The target was the bacterial UPF0235 protein J7497_12175.

Target sequence: MAHENIRGNILNVRVTPRASSNRIQVIEQPDGTQLIRVYVTVPPEDGKANDAVIKLLAKELDIAQSSLTILSGHTSRNKKIRML

Starting nanobody, numbered sequentially along the chain: EVQLVESGGGLVQTGDSLRLSCAASGSTFNIDISAWFRQAPGKQRELVARVFRKGRKYYADFAKVRFTISRDTAKQTVYLQMSSLRPEDTAVYYCAVTQGRTEYWGQGTQVTVSS

Backbone model:
Amino acid sequence: MAHENIRGNILNVRVTPRASSNRIQVIEQPDGTQLIRVYVTVPPEDGKANDAVIKLLAKELDIAQSSLTILSGHTSRNKKIRML
Amino acid sequence: EVQLVESGGGLVQTGDSLRLSCAASGSTFNIDISAWFRQAPGKQRELVARVFRKGRKYYADFAKVRFTISRDTAKQTVYLQMSSLRPEDTAVYYCAVTQGRTEYWGQGTQVTVSS
């Protein structure tokens, strides 16, 4: 998935932990918004998935991890993440 | 600390072009994302365009054809070239950057497009 497809400054992220590989899929939704499916190999507990999600997104977007902030969903698989 | 000053706004007519500038000063090392946002009266602020650290660009759908973001690293200045302006482009345009965990914002420059 090409990172130039990610738009907007609040990303709607759905996390799948314990996946077979780390990967990102950008899904265009009928209402014009994007759902960003993020797959991470780590288990979901104790912030491990959150750290892996930020690391993977930052890598795919070629930005610093500190440029991404989880706004909501810290304990949920559905997260809102701010990127300027 | 980074200070951002936008300039280049003004009153123009439908179909005109306008170039906005955002000069960054202060400790500008490791600026990661640079972006333009706009806010029309009574509406939420919305992303217009961004340029990432390595030069990749993103445009909102309304901006893809008519607007160009660019960055002059030597001058620490981010530009928004706007073409084929329409009345619905009327807004305050804001420059923003990230540096580490901090977002810095300019005070905005008004663009008004008359019919």
């Amino acid at each position: 998935m090409a990172h130039e497809n990610i738009r907007g400054n609040i990303l709607n992220v759905r996390v799948t932990p314990r996946a077979s590989s780390n990967r990102i899929q950008v899904i265009e939704q009928p209402d014009g918004t994007q759902l960003i499916r993020v797959y991470v190999t780590v288990p979901p507990e104790d912030g491990k998935a959150n750290d892996a999600v930020i690391k993977l997104l930052a890598k795919e977007l070629d930005i610093a991890q500190s440029s991404l902030t989880i706004l909501s969903g810290h304990t949920s698989r559905n997260k809102k993440i701010r990127m300027l | 600390e980074v200070q951002l000053v936008e300039s280049g706004g003004g009153l123009v007519q439908t179909g005109d072009s306008l170039r906005l500038s955002c000069a960054a000063s202060g400790s500008t090392f490791n600026i990661d994302i640079s972006a333009w946002f706009r806010q029309a009266p009574g509406k939420q602020r919305e992303l217009v365009a961004r340029v990432f650290r390595k030069g990749r660009k993103y445009y909102a759908d309304f901006a893809k054809v008519r607007f160009t973001i660019s960055r002059d690293t030597a001058k620490q200045t981010v530009y928004l070239q706007m073409s084929s302006l329409r009345p619905e482009d009327t807004a305050v345009y804001y420059c923003a950057v990230t540096q580490g965990r901090t977002e810095y914002w300019g005070q905005g420059t008004q663009v008004t497009v008359s019919s």

Every structure here was computed, and each verdict on binding is a prediction drawn from the modeled interface rather than a measurement.

Round 1 tested R50Y in the binder's CDR2, where Arg50 hydrogen-bonded to the backbone of target Gly8 and Leu84. The substitution was predicted to impair binding, and the starting design remained the running best. The variant could not be placed reliably on the target. A rigid phenol probably could not replace arginine's flexible reach and multiple hydrogen-bond donors.

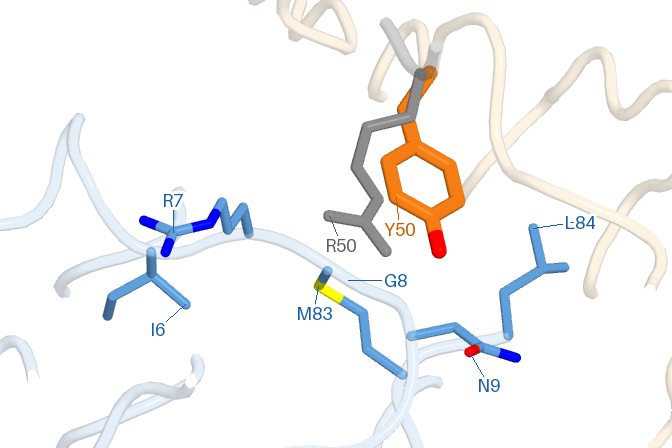
R50Y near target Gly8 and Leu84, with the old side chain in gray, the new one in orange and target residues in blue. Each close-up shows one of several predicted models, with close polar atoms joined by dashes; the text goes by what most predictions agree on, which may be fewer bonds.

Round 2 tried R50N, exchanging the same backbone-binding arginine for a short amide. This was expected to reduce affinity and was dropped. The binding geometry was again uncertain. Asparagine can donate hydrogen bonds, but it is uncharged and was probably too short to bridge target Gly8 and Leu84.

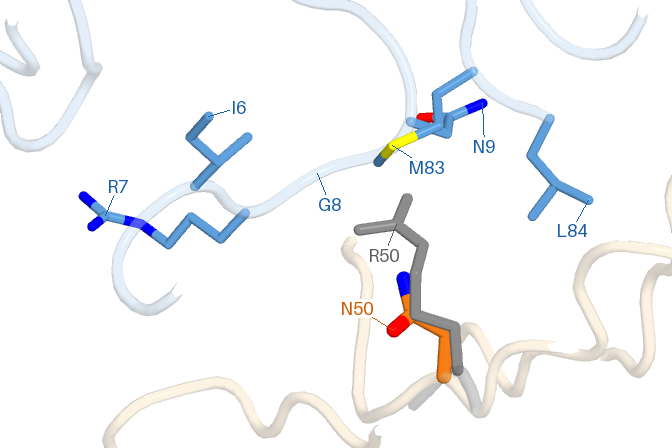
R50N with target Gly8, Asn9, Met83 and Leu84.

Round 3 moved to CDR3 with T98M. Binder Thr98 hydrogen-bonded to target Ser67 and rested against Leu84. The prediction was neutral, so threonine stayed. Met98 touched both target residues without the hydrogen bond, while binder Asp32 lost its packing against target Ala64 and binder Ala35 lost touch with Leu84. The larger nonpolar side chain may have roughly offset these losses.

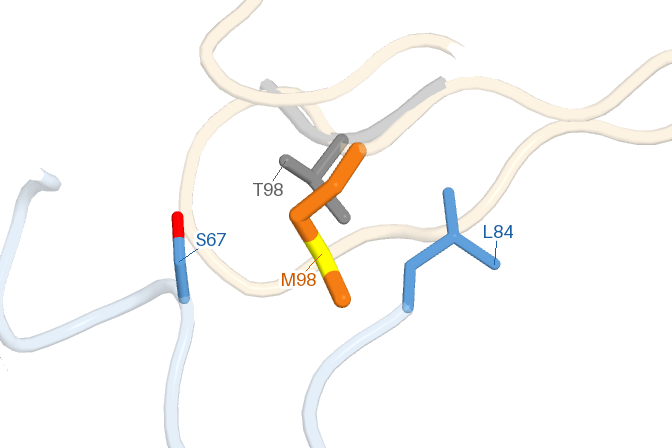
T98M beside target Ser67 and Leu84.

In round 4, R56S shortened the CDR2 residue Arg56, which lay against target His3. Predicted affinity was essentially unchanged, and the substitution was not kept. Ser56 had no lasting contact with the target, suggesting that the arginine had contributed little.

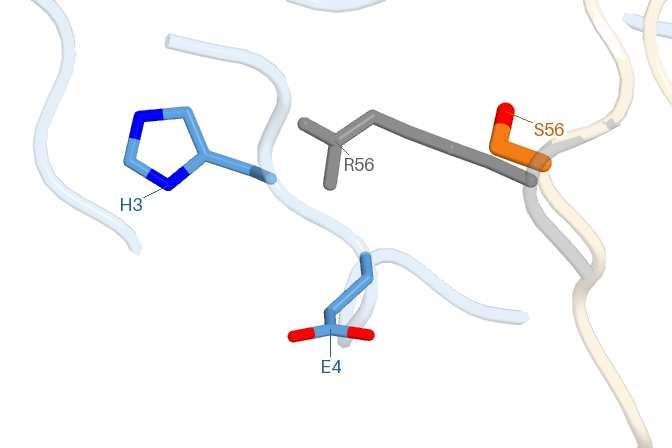
R56S near target His3 and Glu4.

Round 5 tested V97L in CDR3, where binder Val97 only grazed target Leu84. It was predicted to be neutral and was set aside. Leu97 stayed just as marginal, so the extra carbon apparently found no target surface to cover.

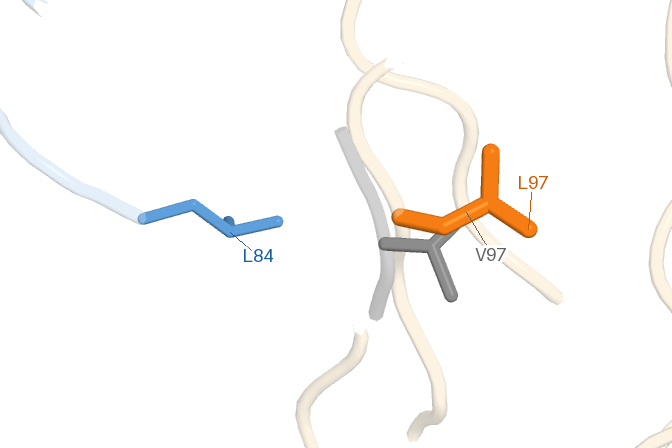
V97L and target Leu84.

Round 6 introduced Y58W in CDR2. Binder Tyr58 leaned on target Arg7 and hydrogen-bonded to the backbone of Gly8. No real change in affinity was expected, and the running best stood. Trp58 kept the Arg7 contact and bonded to the backbone of target Ile6 instead, which looked like an even trade.

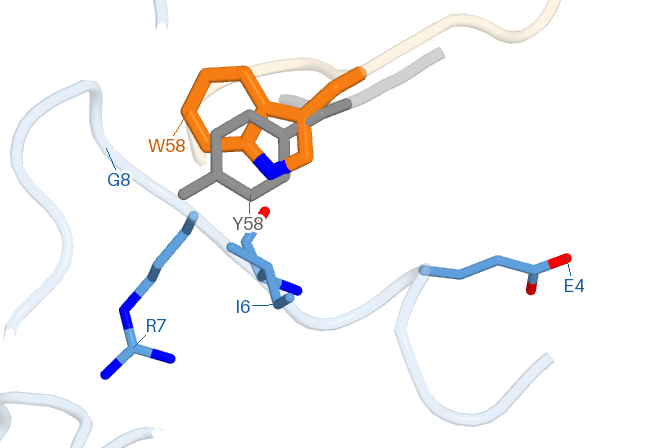
Y58W alongside target Ile6, Arg7 and Gly8.

Round 7 tried T98N, replacing the binder threonine that bonded to target Ser67 and touched Leu84. The substitution was predicted to improve binding greatly, and the variant became the running best. Asn98 kept the Ser67 hydrogen bond, although neither it nor binder Ala35 now rested against Leu84. The amide may have met the serine with better geometry than threonine's hydroxyl did, but the contacts alone did not explain so large a gain.

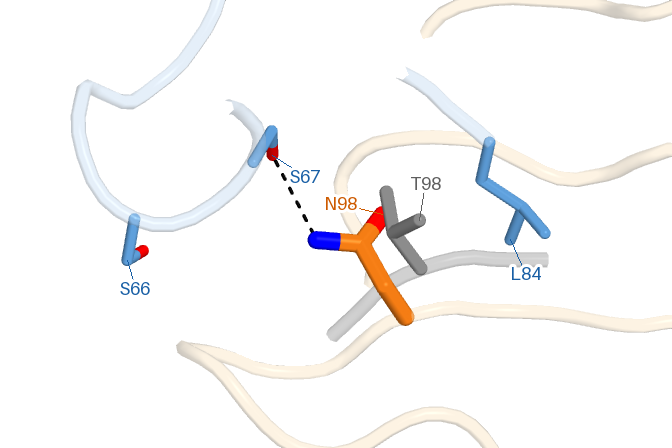
T98N with target Ser66, Ser67 and Leu84.

Round 8 applied D32L to CDR1 of the T98N design. Binder Asp32 sat against target Ile63 and hydrogen-bonded to both Ser67 and the backbone of Ala64. A steep fall in affinity was predicted, and aspartate was retained. Leu32 touched only Ala64, and binder Ile33 lost contact with target Met83. New packing by binder Asn98 against target Leu84 and by binder Glu103 against target Arg82 did not compensate. The likely cost was the missing carboxylate, since leucine cannot accept hydrogen bonds through its side chain.

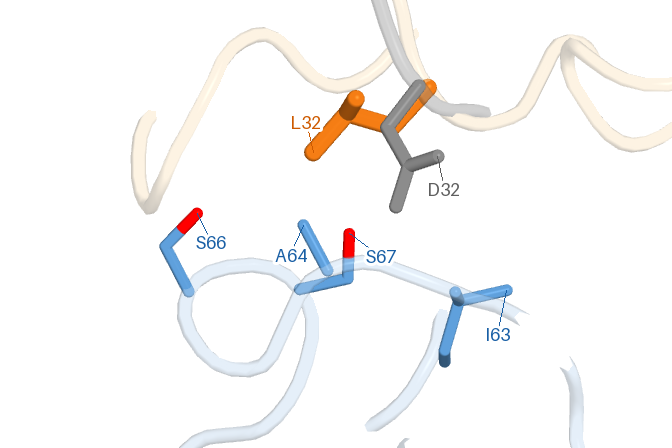
D32L among target Ile63, Ala64, Ser66 and Ser67.

Round 9 tested R56H. In the running best, binder Arg56 touched target His3 and hydrogen-bonded to the backbone of Leu61. Histidine was predicted to be beneficial and was carried forward alongside T98N. His56 nestled against target His3 and Asp62 and hydrogen-bonded to both. Nearby, binder Arg50 gained a bond to the backbone of target Ile6, while binder Phe52 and Tyr58 reached target His3 and Glu4, respectively. A compact ring able to donate and accept hydrogen bonds may have seated CDR2 more closely than either arginine or serine had.

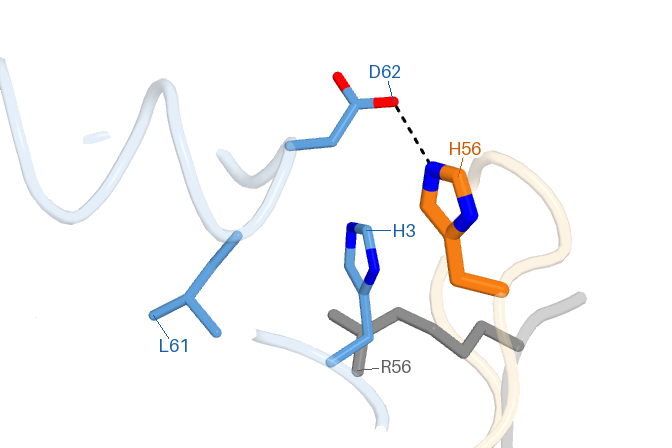
R56H near target His3, Leu61 and Asp62.

Round 10 tried D32F, putting an aromatic ring in place of the binder aspartate that touched target Ile63 and bonded to Ala64 and Ser67. This was expected to reduce affinity sharply and was discarded. Phe32 lay against Ile63 and Ala64 but formed neither hydrogen bond. Binder Leu47 and Phe52 gained contacts with target Gly8 and Met83, while binder His56 and Tyr58 lost target Asp62 and Glu4. As with leucine, nonpolar contact seemed a poor replacement for the polar anchor.

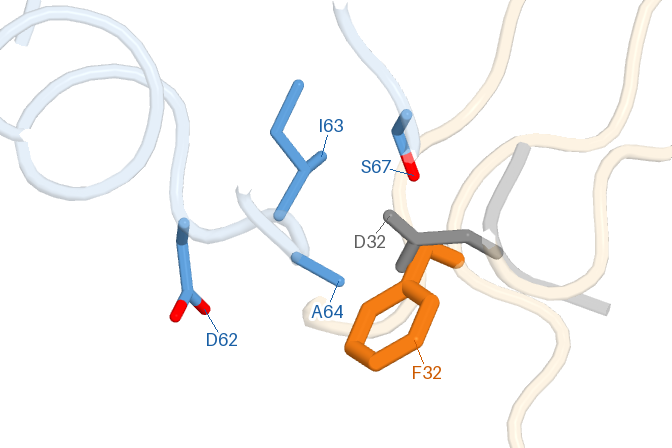
D32F with target Asp62, Ile63, Ala64 and Ser67.

In round 11, R50P replaced binder Arg50, which by then hydrogen-bonded to the backbone of target Ile6, Gly8 and Leu84. The substitution was predicted to be strongly deleterious and was not kept. No dependable arrangement of the complex emerged. Like tyrosine and asparagine, proline presumably failed to reproduce arginine's network, and its constrained backbone may also have distorted the binder's strand.

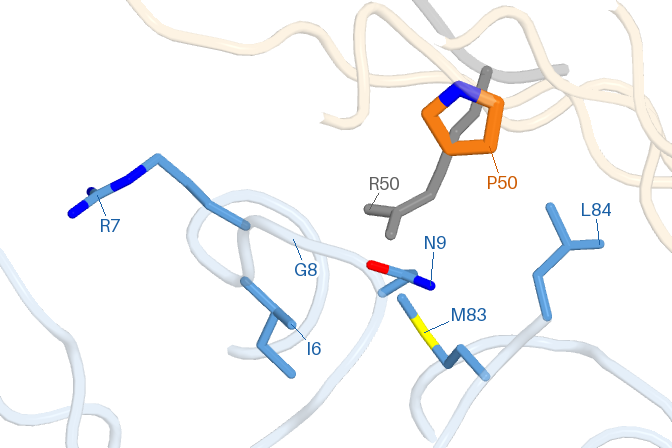
R50P near target Ile6, Gly8 and Leu84.

Round 12 tested G100Y in CDR3, where binder Gly100 just brushed target Ser66 and Ser67. Binding was predicted to be badly impaired, so glycine stayed. Tyr100 rested on Ser66, and binder Asn98 gained packing against Ser67. These added contacts did not account for the loss. The loop may have needed glycine's small size or backbone freedom.

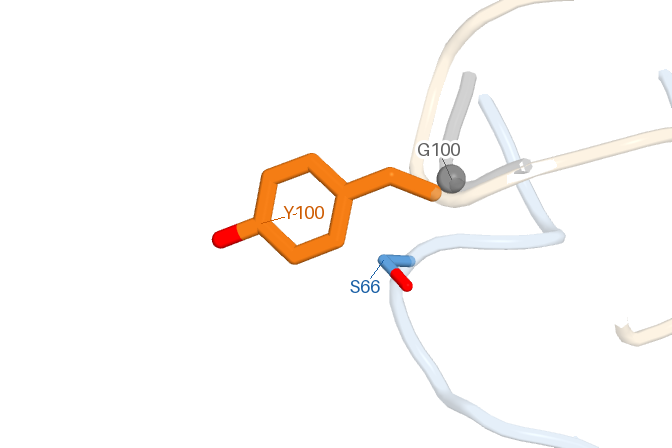
G100Y beside target Ser66.

Round 13 made the neighboring substitution R101G. Binder Arg101 had only glancing contact with target Ser66, Leu68 and Thr69. The change was expected to reduce affinity and was dropped. Gly101 merely skimmed Ser66. Binder Leu47, Phe52 and Asn98 gained contacts with target Gly8, Met83 and Ser67, respectively, but binder His56 and Tyr58 lost target Asp62 and Glu4. A second consecutive glycine may have loosened CDR3, though the direct contacts offered little explanation.

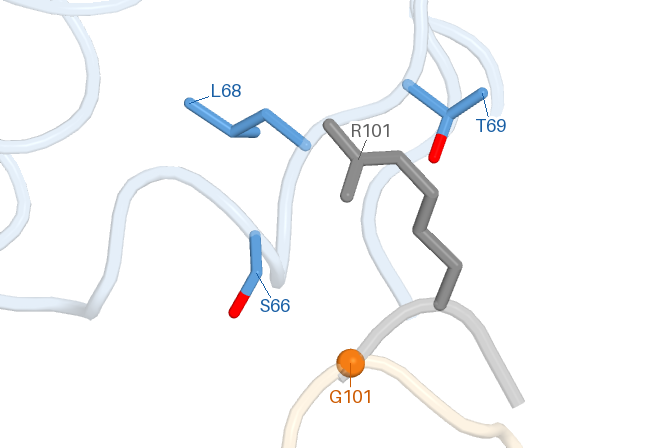
R101G with target Ser66, Leu68 and Thr69.

Round 14 tested F52A in CDR2, where the ring of binder Phe52 lay against target His3 and Ile63. The substitution was predicted to be deleterious, leaving the running best in place. Ala52 scarcely reached target Asp62 and Ile63. Binder Asp32 regained packing against target Ala64, but binder His56 lost target His3 and binder Tyr58 lost Glu4. The ring had probably both covered the hydrophobic Ile63 and supported its CDR2 neighbors.

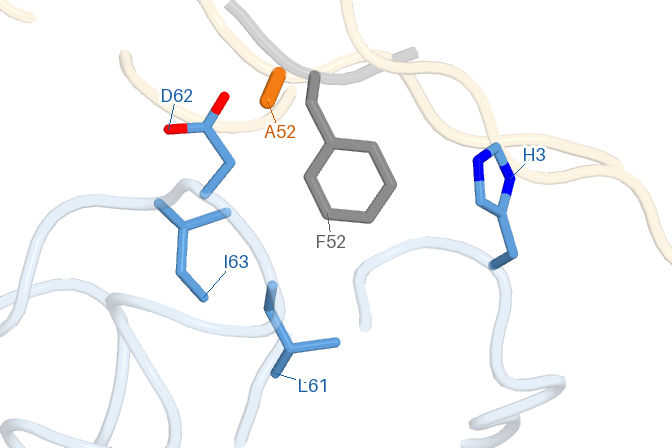
F52A near target His3, Asp62 and Ile63.

Round 15 introduced A96S at the base of CDR3, where the methyl group of binder Ala96 met target Leu84. Serine was predicted to impair binding severely and was not adopted. The modeled complex was too uncertain to assign contacts. A plausible reason was that the added hydroxyl crowded a snug, nonpolar site and found no hydrogen-bond partner there.

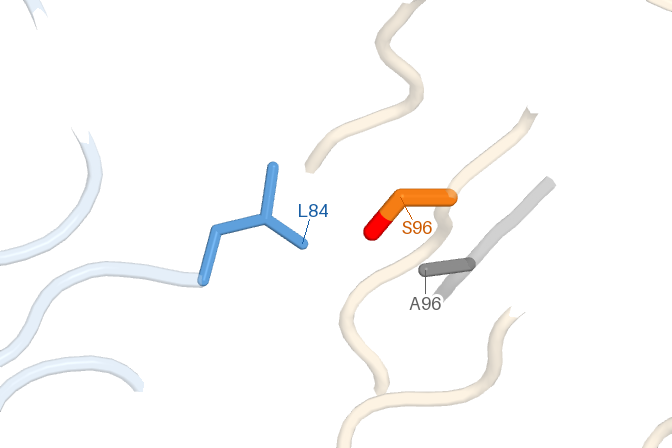
A96S and target Leu84.

Round 16 tried Y58H. In the running best, binder Tyr58 lay against target Glu4 and Arg7. The substitution was expected to enhance affinity, and it joined T98N and R56H in a new running best. His58 hydrogen-bonded to the backbone of target Glu4 and settled against Asn5 and Ile6. Binder Leu47 reached target Gly8, and binder Arg50 gained packing and a backbone hydrogen bond with target Met83. In exchange, binder Phe52 lost target His3 and binder His56 lost Asp62. The smaller polar ring may have fitted the target's N-terminal loop better than tyrosine or tryptophan, although tryptophan had been tested in an earlier background.

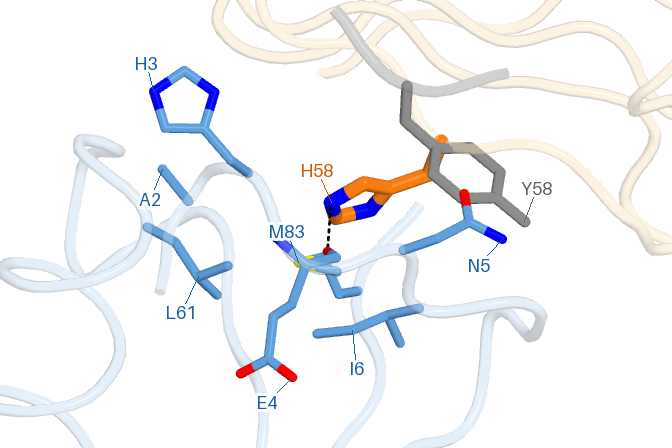
Y58H alongside target Glu4, Asn5, Ile6 and Met83.

Round 17 tested R53H at a CDR2 position where binder Arg53 made no persistent contact with the target. The predicted effect was neutral, and arginine was kept. His53 also stayed clear of the target, which probably explained the indifference.

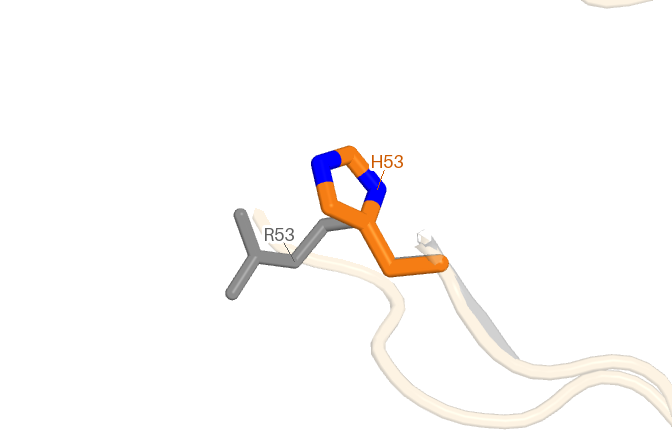
R53H, with no target residue close enough to be drawn.

Round 18 tried K57R in CDR2, where binder Lys57 lightly touched target Asn5. Affinity was expected to stay about the same, and the running best was unchanged. Arg57 made the same faint contact, as seemed reasonable for an exchange of long, positive side chains at the rim of the interface.

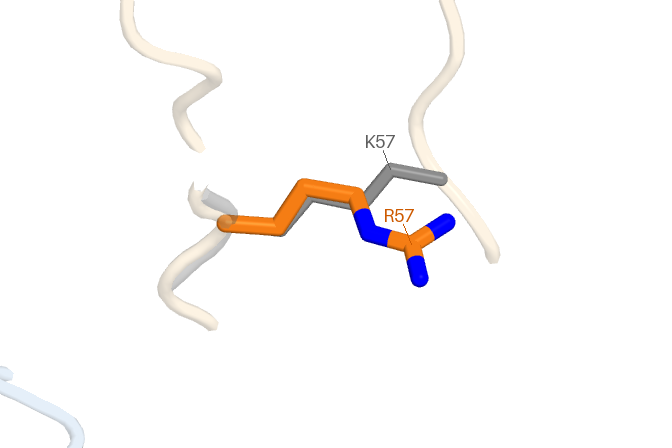
K57R, with no target residue near enough to appear.

The best design overall was the round 16 variant, R56H + Y58H + T98N. It had a confidently modeled interface and was predicted to bind far better than the starting nanobody.

Final sequence: EVQLVESGGGLVQTGDSLRLSCAASGSTFNIDISAWFRQAPGKQRELVARVFRKGHKHYADFAKVRFTISRDTAKQTVYLQMSSLRPEDTAVYYCAVNQGRTEYWGQGTQVTVSS

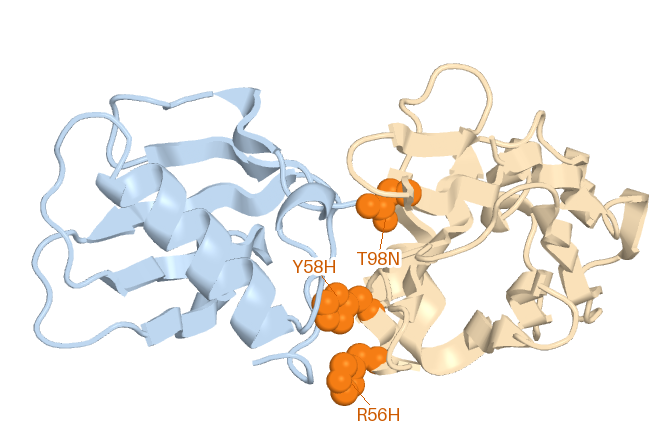
The final complex, with the target in pale blue, the binder in pale orange and the side chains that differ from the start as orange spheres.

Overall, the predictions favored a binder that enclosed target Leu84 and hydrogen-bonded to the segments on either side of it. Binder Ile33, Phe37 and Ala96 supplied a nonpolar surface for Leu84, with a small apolar side chain preferred at position 96. Arg50, long and rich in donors, tied together the backbone of target Ile6, Gly8, Met83 and Leu84, and the bulky Phe52 covered target Ile63 and Met83. Around target Ala64 and Ser67, the models favored short polar side chains, namely Asp32 and Asn98 on the binder.

Along the target's N-terminal loop, histidine was preferred at binder positions 56 and 58. In the final model His58 bonded to the backbone of target Glu4, whereas His56 touched only target Ala2, so its earlier hydrogen bonds may not have been the lasting source of its benefit. Salt bridges from binder Lys54, Asp61 and Glu103 to target Asp62, Arg7 and Arg82, respectively, completed the interface, though none was tested by substitution.

The predictions argued against replacing binder Arg50, making position 32 hydrophobic, shrinking Phe52, adding a hydroxyl at 96, putting a bulky ring at 100 or reducing Arg101 to glycine. The substitutions tried at the peripheral binder positions 53, 57 and 97 made no appreciable difference to predicted binding.